# Mutations in a minibinder against a Pseudomonadota peptidase

The target was a peptidase from Pseudomonadota.

Target sequence: MIAVANSIDIAYIKYILYLYNIRRYTMIKSFKHKGLEKLFKTGSTAGIQTNHAVKLNIQLTALNAAKKPDDMNAPGWKLHPLKGADLKGHWAISVNGNWRMTFRFEGEDAILVNYQDYH

Starting binder sequence: MSKREVLEEALERLEELPERIFEAIFELLDYAEENGGKDASEFVLEAVSVLMSKMRQINGTKERIEKLKEKL

The two are predicted to dock like this:
């Protein structure tokens, strides 16, 4: 089993759920990736790699509950800011291999959520 | 009963579901802690992922019904 790709700390999952229960109306406001948006809203995996679905669902639930980038600082997710003039304020976390979920915060809301293969 | 009142009753019934889903998720996580240490196993993550997706759909459904109510 590929433990690194699917290994997620139980304590962190419980923390996400606690935040989600309190912050049901804090939400992701926009997506750049249509397949990721469909996964988020409907559970459909048609627009993403199916073997990423479990981790993406957990990461999307965390992002929906997050108020700031540091809330996405989970073990193994490798939270880091993106570099580049047009990427100021954007952050990335690791999904699997070279794949990243990226996002920006506008106030306490996540926006421009994307899902990309970073070679 | 008015159209608006019927939709409000539906919303009230939907509010009961998140608590049951949280209970199911925590039972799965408790099982994982008792049987495997600090990291969730593959089957637990898969089940939790499905339940998390359902939770998000409940919230989305409530929002869509609220918007429909606003048109009345």
């Amino acid at each position: 089993m590929i433990a690194v790709a699917n290994s997620i700390d139980i304590a962190y999952i419980k923390y996400i759920l606690y935040l989600y229960n309190i912050r049901r109306y804090t939400m992701i406001k926009s997506f750049k990736h249509k397949g990721l948006e469909k996964l988020f809203k409907t559970g459909s995996t048609a627009g993403i790699q199916t073997n990423h679905a479990v981790k993406l669902n957990i990461q999307l639930t965390a992002l929906n509950a997050a108020k700031k980038p540091d809330d996405m600082n989970a073990p193994g997710w490798k939270l880091h800011p993106l570099k580049g003039a047009d990427l100021k304020g954007h952050w990335a976390i690791s999904v699997n291999g070279n794949w990243r979920m990226t996002f920006r915060f506008e106030g306490e809301d996540a926006i421009l959520v994307n899902y990309q293969d970073y070679h | 009963m008015s159209k608006r009142e019927v939709l409000e009753e539906a919303l009230e019934r939907l509010e009961e579901l998140p608590e049951r889903i949280f209970e199911a998720i925590f039972e799965l996580l408790d099982y994982a802690e008792e049987n495997g240490g600090k990291d969730a196993s593959e089957f637990v993550l898969e089940a939790v992922s499905v339940l998390m997706s359902k939770m998000r759909q409940i919230n989305g459904t409530k929002e869509r019904i609220e918007k429909l109510k606003e048109k009345l």

All structures and outcomes described here were computed, by predicting each complex and assessing its interface, and none was measured.

## Step 1: Ala40→His and Arg56→Trp

Both mutations lay in the binder's second helix. Ala40 made a backbone hydrogen bond with target Ile8 and touched Ile10. Binder Arg56 rested against target Tyr20 and Phe40 and hydrogen-bonded to the backbones of Leu39, Phe40 and Asn57 and the side chains of Asn57 and Thr61.

The result was a large predicted loss, and the starting design remained the current lead. The variant could not be placed reliably on the target, so its contacts offered no explanation.

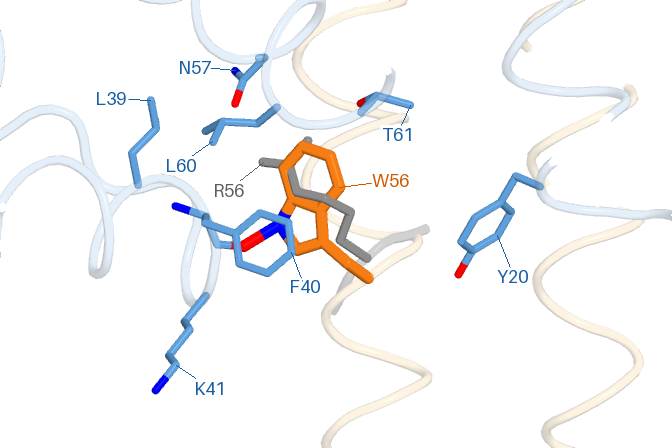
Binder Arg56→Trp, with the old side chain gray, the new one orange, and target residues including Tyr20, Phe40 and Asn57 blue. Throughout, dashed lines are the polar contacts of just the one model drawn; only those that persist from model to model count as bonds in the text.

## Step 2: Glu15→Asp and Ala47→Val

Neither Glu15, in the binder's first helix, nor Ala47, in its second, touched the target consistently. Mutating them gave a predicted gain, and both changes were carried forward. The new residues also lacked steady partners, leaving the gain unexplained by direct contacts.

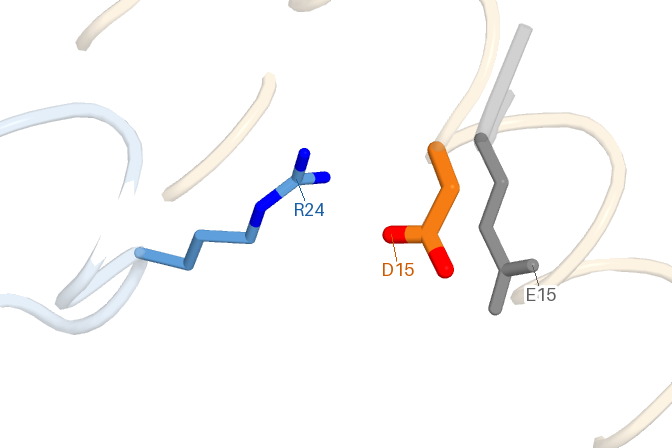
Binder Glu15→Asp, shown with target Arg24.

## Step 3: Phe26→Asp and Gln57→Ser

Binder Phe26, in the first helix, lay against target Lys14 and Leu17. Binder Gln57, in the second, touched target Thr42 and hydrogen-bonded to its backbone.

A predicted loss followed. Asp26 only grazed target Lys14, and Ser57 scarcely reached target Lys41. Both side chains were probably too short, and a negative charge near the lysine seemed a poor substitute for a broad nonpolar ring.

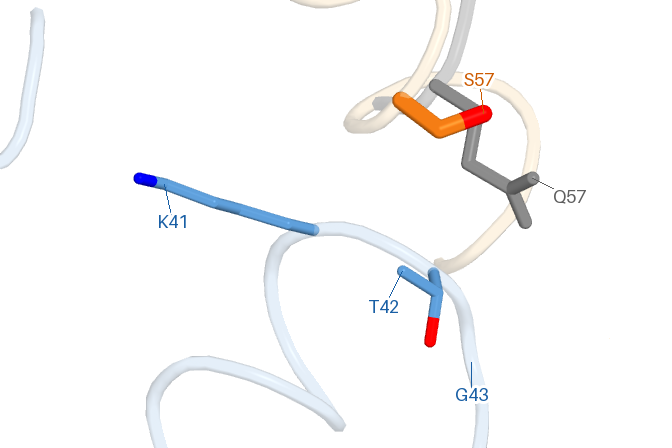
Binder Gln57→Ser beside target Lys41, Thr42 and Gly43.

## Step 4: Glu19→Arg and Leu29→Phe

In the current lead's first helix, Glu19 formed a salt bridge with target Arg24, while Leu29 nestled against target Ile10, Ile13 and Lys14.

This pair produced a predicted loss. Arg19, now of the same charge as its former partner, made no steady contact. Phe29 kept the leucine's neighbors, but binder Glu33 left target Ile10, and the backbone hydrogen bonds from binder Lys38 and Ala40 to the target disappeared. The bulkier ring may have pushed this end of the interface apart.

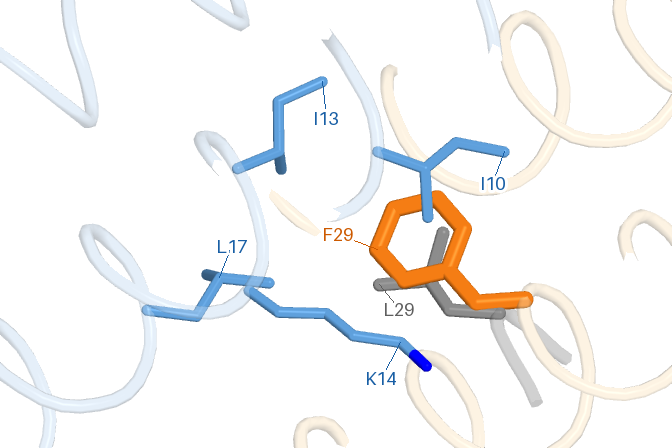
Binder Leu29→Phe among target Ile10, Ile13, Lys14 and Leu17.

## Step 5: Glu33→Ile and Val48→Leu

Binder Glu33, in the first helix, touched target Ile10 and formed a salt bridge with Lys14. Binder Val48, in the second, only brushed target Ile13.

The variant showed a predicted loss. Ile33 still met target Ile10, Leu48 settled against target Ile13, and binder Met55 reached target Leu17. However, target Lys14 lost its salt bridges to binder positions 30 and 33, and the backbone bonds from binder Lys38 and Ala40 broke. The added nonpolar contact apparently did not repay these polar interactions.

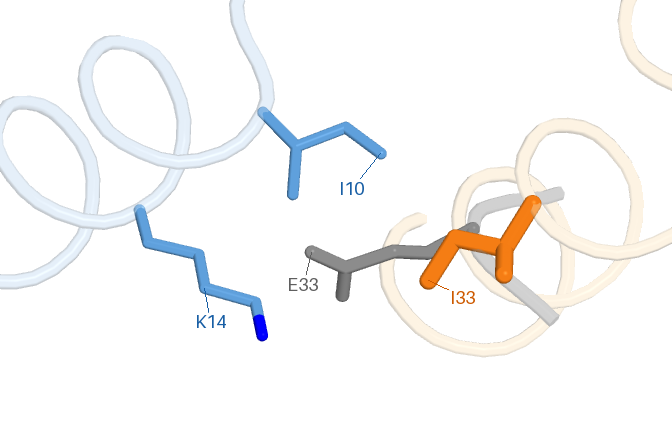
Binder Glu33→Ile with target Ile10 and Lys14.

## Step 6: Asp30→Pro and Ala40→Gly

Binder Asp30 paired with target Lys14 from the first helix, and binder Ala40 shared a backbone hydrogen bond with target Ile8. Replacing them brought a large predicted loss, and no reliable arrangement of the complex emerged. Proline interrupts helical hydrogen bonding and glycine loosens a backbone, so both binder helices may have been destabilized.

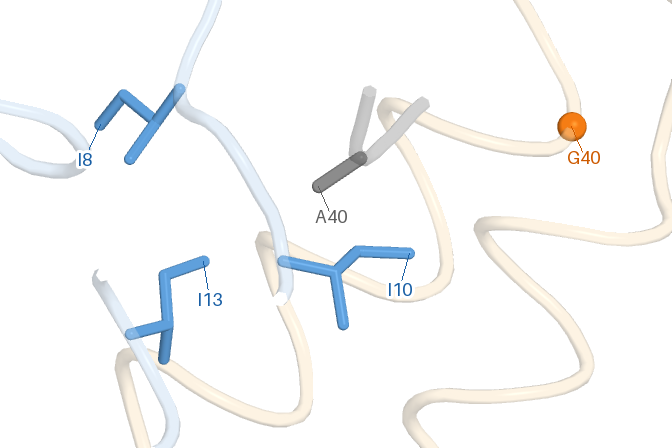
Binder Ala40→Gly, laid onto the earlier design's pose, near target Ile8, Ile10 and Ile13.

## Step 7: Asp39→Phe, Ala40→Phe and Arg56→Met

Early in the second helix, binder Asp39 touched target Ser7 and sat near the like-charged Asp9. Binder Ala40 bonded to target Ile8, and Arg56 held its network around target Phe40 and Asn57.

Together the mutations gave a predicted loss. Neither phenylalanine found a steady partner, and binder Lys38 and Asn59 lost hydrogen bonds to the target. Met56 lay against target Phe40 and Thr61 but could not donate arginine's hydrogen bonds, which probably contributed.

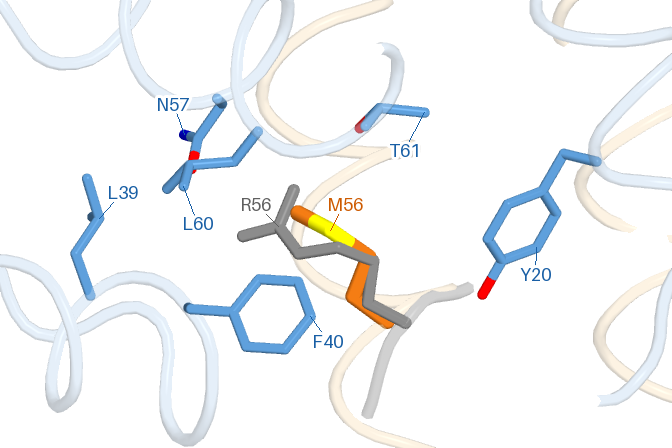
Binder Arg56→Met, with target residues including Phe40, Asn57 and Thr61.

## Step 8: Phe22→Lys and Asn59→Gln

Binder Phe22, in the first helix, rested on target Leu17 and Asn21. Binder Asn59, in the second, hydrogen-bonded to target Tyr20.

A predicted gain made this variant the current lead. Lys22 retained contact with target Leu17 and bonded to the backbones of Leu17 and Tyr20. Gln59 kept the bond to target Tyr20 and added one to the Arg24 backbone, while binder Pro18 met target Ile22. Long hydrogen-bond donors seemed to suit the exposed backbone around this target loop, although neither mutation was tested alone.

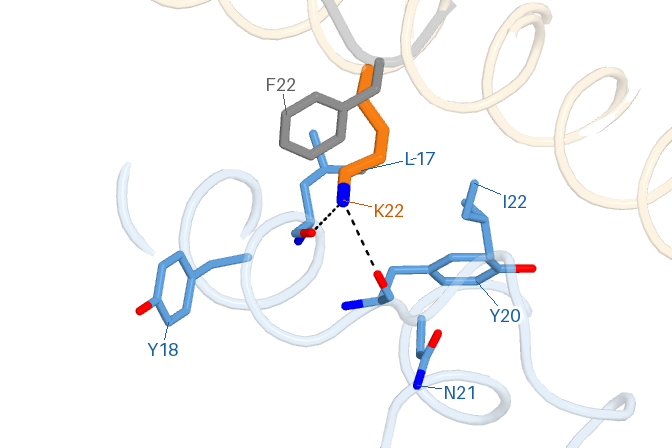
Binder Phe22→Lys, with target residues including Leu17, Tyr20 and Asn21.

## Step 9: Ser41→His and Ser53→Asn

Of these serines in the binder's second helix, Ser41 had no consistent partner and Ser53 lightly touched target Gly43 and Asn57.

The outcome was a predicted loss. His41 just reached target Ile10. Asn53 bonded to the backbones of target Leu39 and Gly43, but binder Arg56 lost its own bond to Leu39, suggesting that the asparagine competed with the arginine.

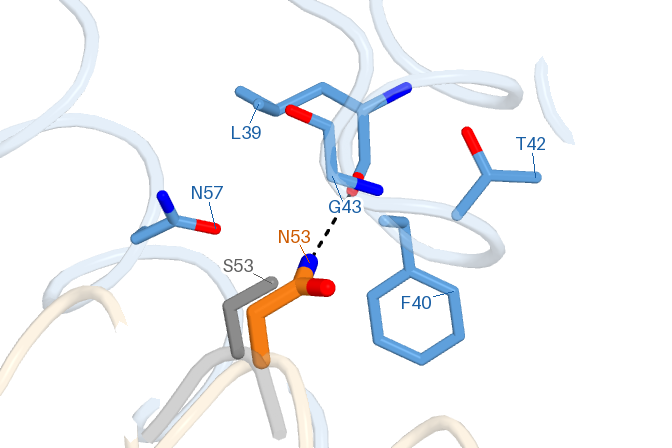
Binder Ser53→Asn, with target residues including Leu39, Gly43 and Asn57.

## Step 10: Lys22→Met and Arg56→Glu

Both binder residues donated hydrogen bonds to the target backbone, Lys22 at Leu17 and Tyr20, and Arg56 at Leu39, Phe40 and Asn57.

The predicted loss was large. Met22 touched target Leu17, Tyr20 and Asn21 without hydrogen bonding. Glu56 touched target Tyr20 and Phe40 and bonded to Asn64, but the arginine's network was gone. Binder Pro18, Gln59 and Glu63 also lost interactions with the target loop. A carboxylate was probably ill suited to a site lined with carbonyl oxygens.

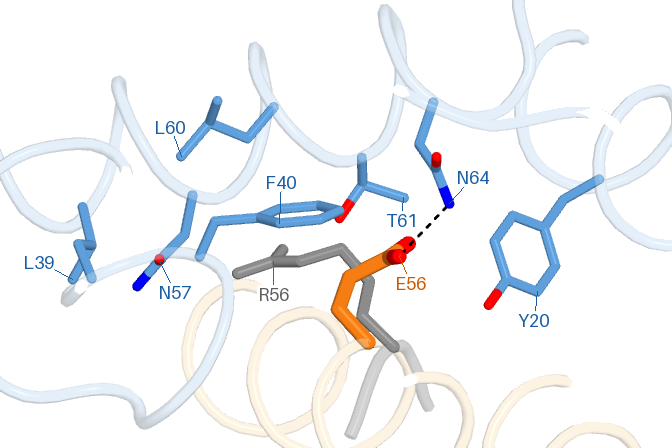
Binder Arg56→Glu, with target residues including Tyr20, Phe40 and Asn64.

## Step 11: Pro18→Gly, Glu27→Ile and Lys38→Glu

In the binder's first helix, Pro18 leaned on target Ile22 and Glu27 had no steady partner. Lys38, in the second, by now had none either.

These mutations yielded a predicted gain, and all three entered the current lead. Gly18 only skimmed target Ile22, Ile27 made no steady contact, and Glu38 brushed target Asn6. Binder Ile58, however, now lay against target Ile22. Removing the proline may have let the helices settle differently around the loop, but no single mutation could be credited.

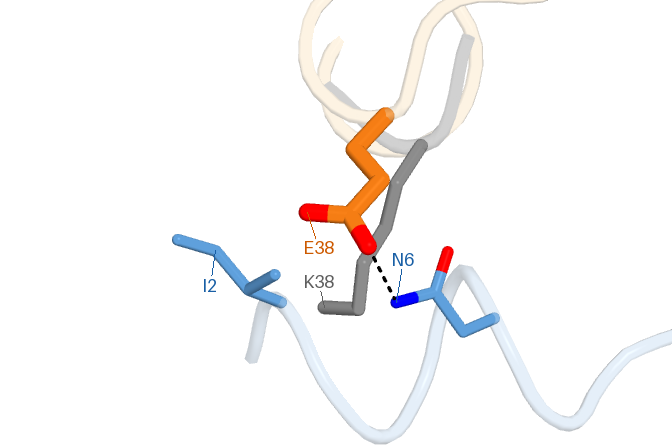
Binder Lys38→Glu near target Ile2 and Asn6.

## Step 12: Glu46→Leu and Ser53→Met

Along the second helix, binder Glu46 rested against target Val54, and Ser53 lightly contacted target Leu39, Thr42, Gly43 and Asn57.

Making both nonpolar led to a predicted loss. Leu46 hardly reached target Val54. Met53 pressed on target Gly43, while binder Gln57 lost its packing against Thr42 of the target, perhaps because methionine crowded that corner.

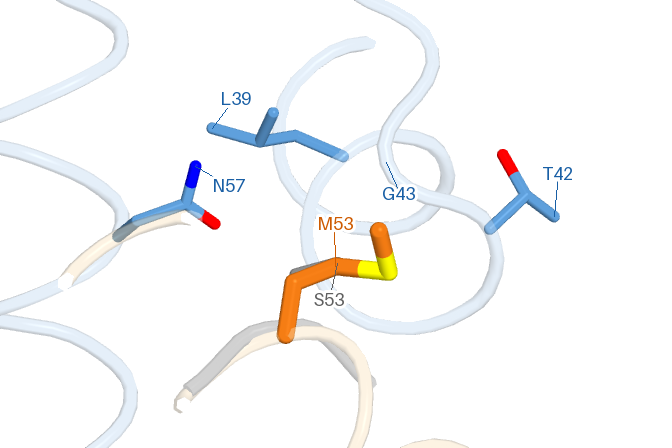
Binder Ser53→Met among target Leu39, Thr42, Gly43 and Asn57.

## Step 13: Glu33→Leu, Ser53→Lys and Lys62→Asp

Binder Glu33 touched target Ile10 and paired with Lys14, and binder Ser53 sat lightly against target Gly43 and its neighbors. Lys62, late in the binder's second helix, hydrogen-bonded to the backbone of target Ile22.

A large predicted loss resulted, although every new residue found partners on the target: Leu33 met Ser7 and Ile10, Lys53 met Gly43 and Asn57, and Asp62 bonded to Tyr25. These probably failed to offset the missing salt bridge and backbone bond, along with interactions lost by binder Gln57, Ile58 and Glu63.

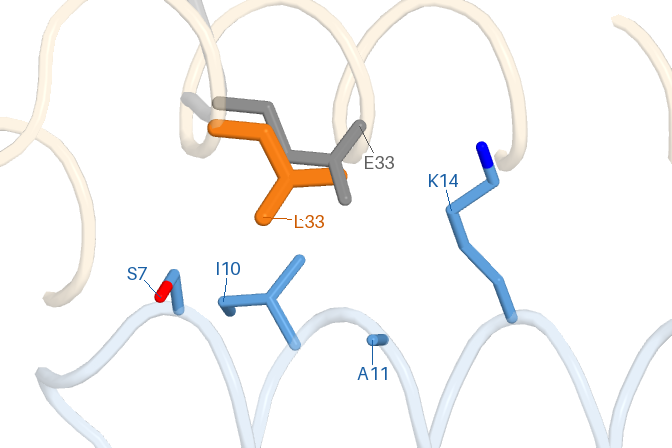
Binder Glu33→Leu with target Ser7, Ile10, Ala11 and Lys14.

## Step 14: Val47→Ala, Gln59→Ser and Lys62→Met

In the binder's second helix, Val47 had no steady contact. Gln59 hydrogen-bonded to target Tyr20, Asn64 and the Arg24 backbone, and binder Lys62 to the backbone of target Ile22.

This combination registered a predicted loss. Ala47 remained without a partner, Ser59 bonded only to the backbone of target Ile22, and Met62 lay on target Ile22 and Arg23. Serine was likely too short to bridge glutamine's partners, and methionine offered no replacement donor.

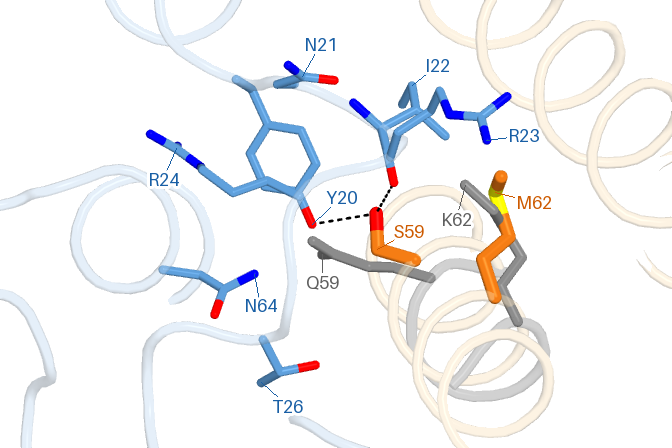
Binder Gln59→Ser and Lys62→Met, with target residues including Tyr20, Ile22, Arg24 and Asn64.

## Step 15: Glu38→Lys and Ser41→Thr

Near the start of the second helix, binder Glu38 grazed target Asn6, and binder Ser41 lacked a steady partner. The prediction was essentially unchanged, and the current lead was retained. Lys38 and Thr41 made only glancing contact with target Ala5 and Ile10, respectively, suggesting that charge at binder position 38 mattered little.

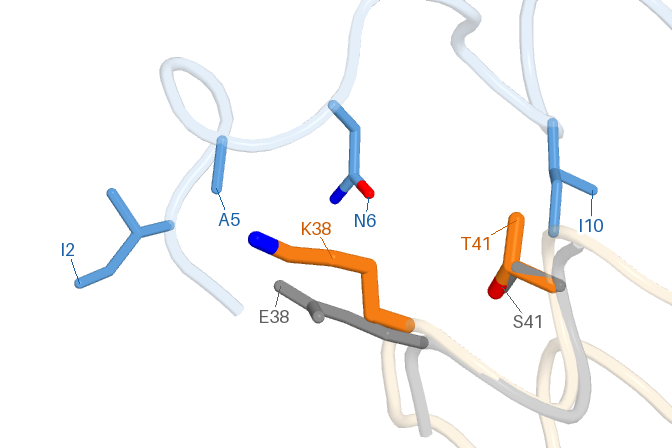
Binder Glu38→Lys and Ser41→Thr near target Ile2, Ala5, Asn6 and Ile10.

## Step 16: Glu46→Gln, Arg56→Trp and Glu63→Pro

Binder Glu46 touched target Val54, and Arg56 maintained its network around target Phe40. Farther along the second helix, Glu63 lay against target Tyr25 and Thr26, bonding to the latter's backbone and side chain.

The variant suffered a large predicted loss. Trp56 contacted target Tyr20, Phe40, Asn57, Leu60 and Thr61 but hydrogen-bonded only to Thr61. Gln46 and Pro63 scarcely met the target, and binder Ile58 left target Ile22. Broad aromatic packing apparently could not compensate for the missing backbone bonds, and proline may also have distorted the helix.

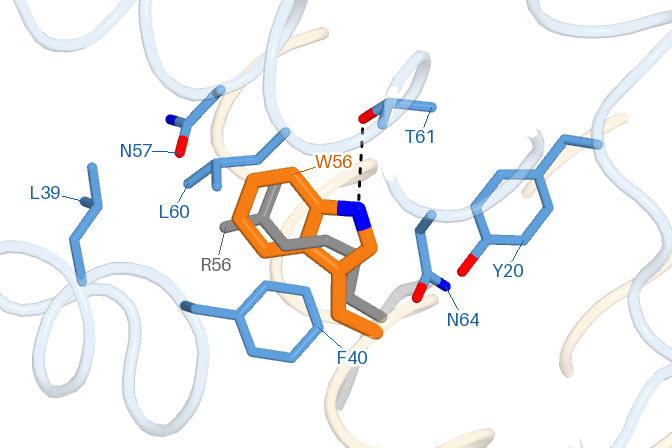
Binder Arg56→Trp, with target residues including Tyr20, Phe40, Leu60 and Thr61.

## The final design

The best design came from step 11 and carried Glu15→Asp, Pro18→Gly, Phe22→Lys, Glu27→Ile, Lys38→Glu, Ala47→Val and Asn59→Gln. It showed a large predicted gain over the start, with a confidently modelled interface.

Final binder sequence: MSKREVLEEALERLDELGERIKEAIFILLDYAEENGGEDASEFVLEVVSVLMSKMRQIQGTKERIEKLKEKL

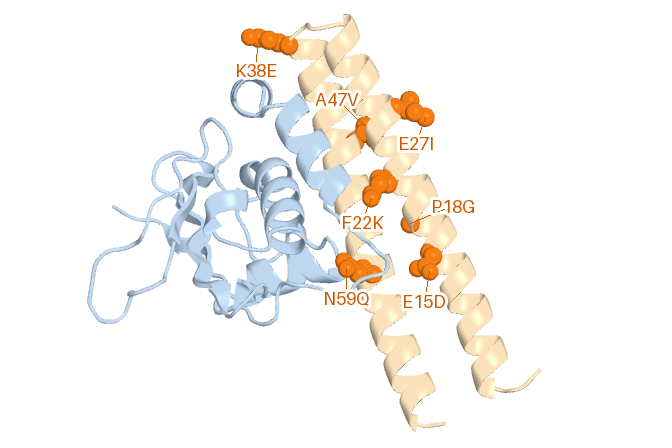
The final complex, with the target pale blue, the binder pale orange, and side chains that differ from the start as orange spheres.

## What the target wanted from a binder

Along the binder's first helix, the predictions favored nonpolar Ile25, Phe26 and Leu29 against the target surface formed by Ile10, Ile13, Lys14 and Leu17, with acidic binder residues at 30 and 33 pairing with that lysine. On the second helix, Glu46 and Ser49 covered target Val54, Met52 lay against target Leu17, Ile58 and Thr61, and Met55 met target Tyr20.

They also favored long polar side chains able to reach the target's backbone. Binder Arg56 appeared central: every variant replacing it showed a predicted loss, though always alongside other mutations. Binder Lys22, Gln59, Lys62 and Glu63 bonded along the target from Leu17 to Thr26, supported by binder Ile58 against target Ile22, while binder Gln57 held target Thr42.

The predictions disfavored variants that enlarged binder Ser53 or Leu29, shortened Phe26, Gln57 or Gln59, made Glu33 nonpolar, or put proline at 30 or 63. Extra packing generally brought no predicted gain when it came at the expense of established salt bridges or hydrogen bonds to the target's backbone.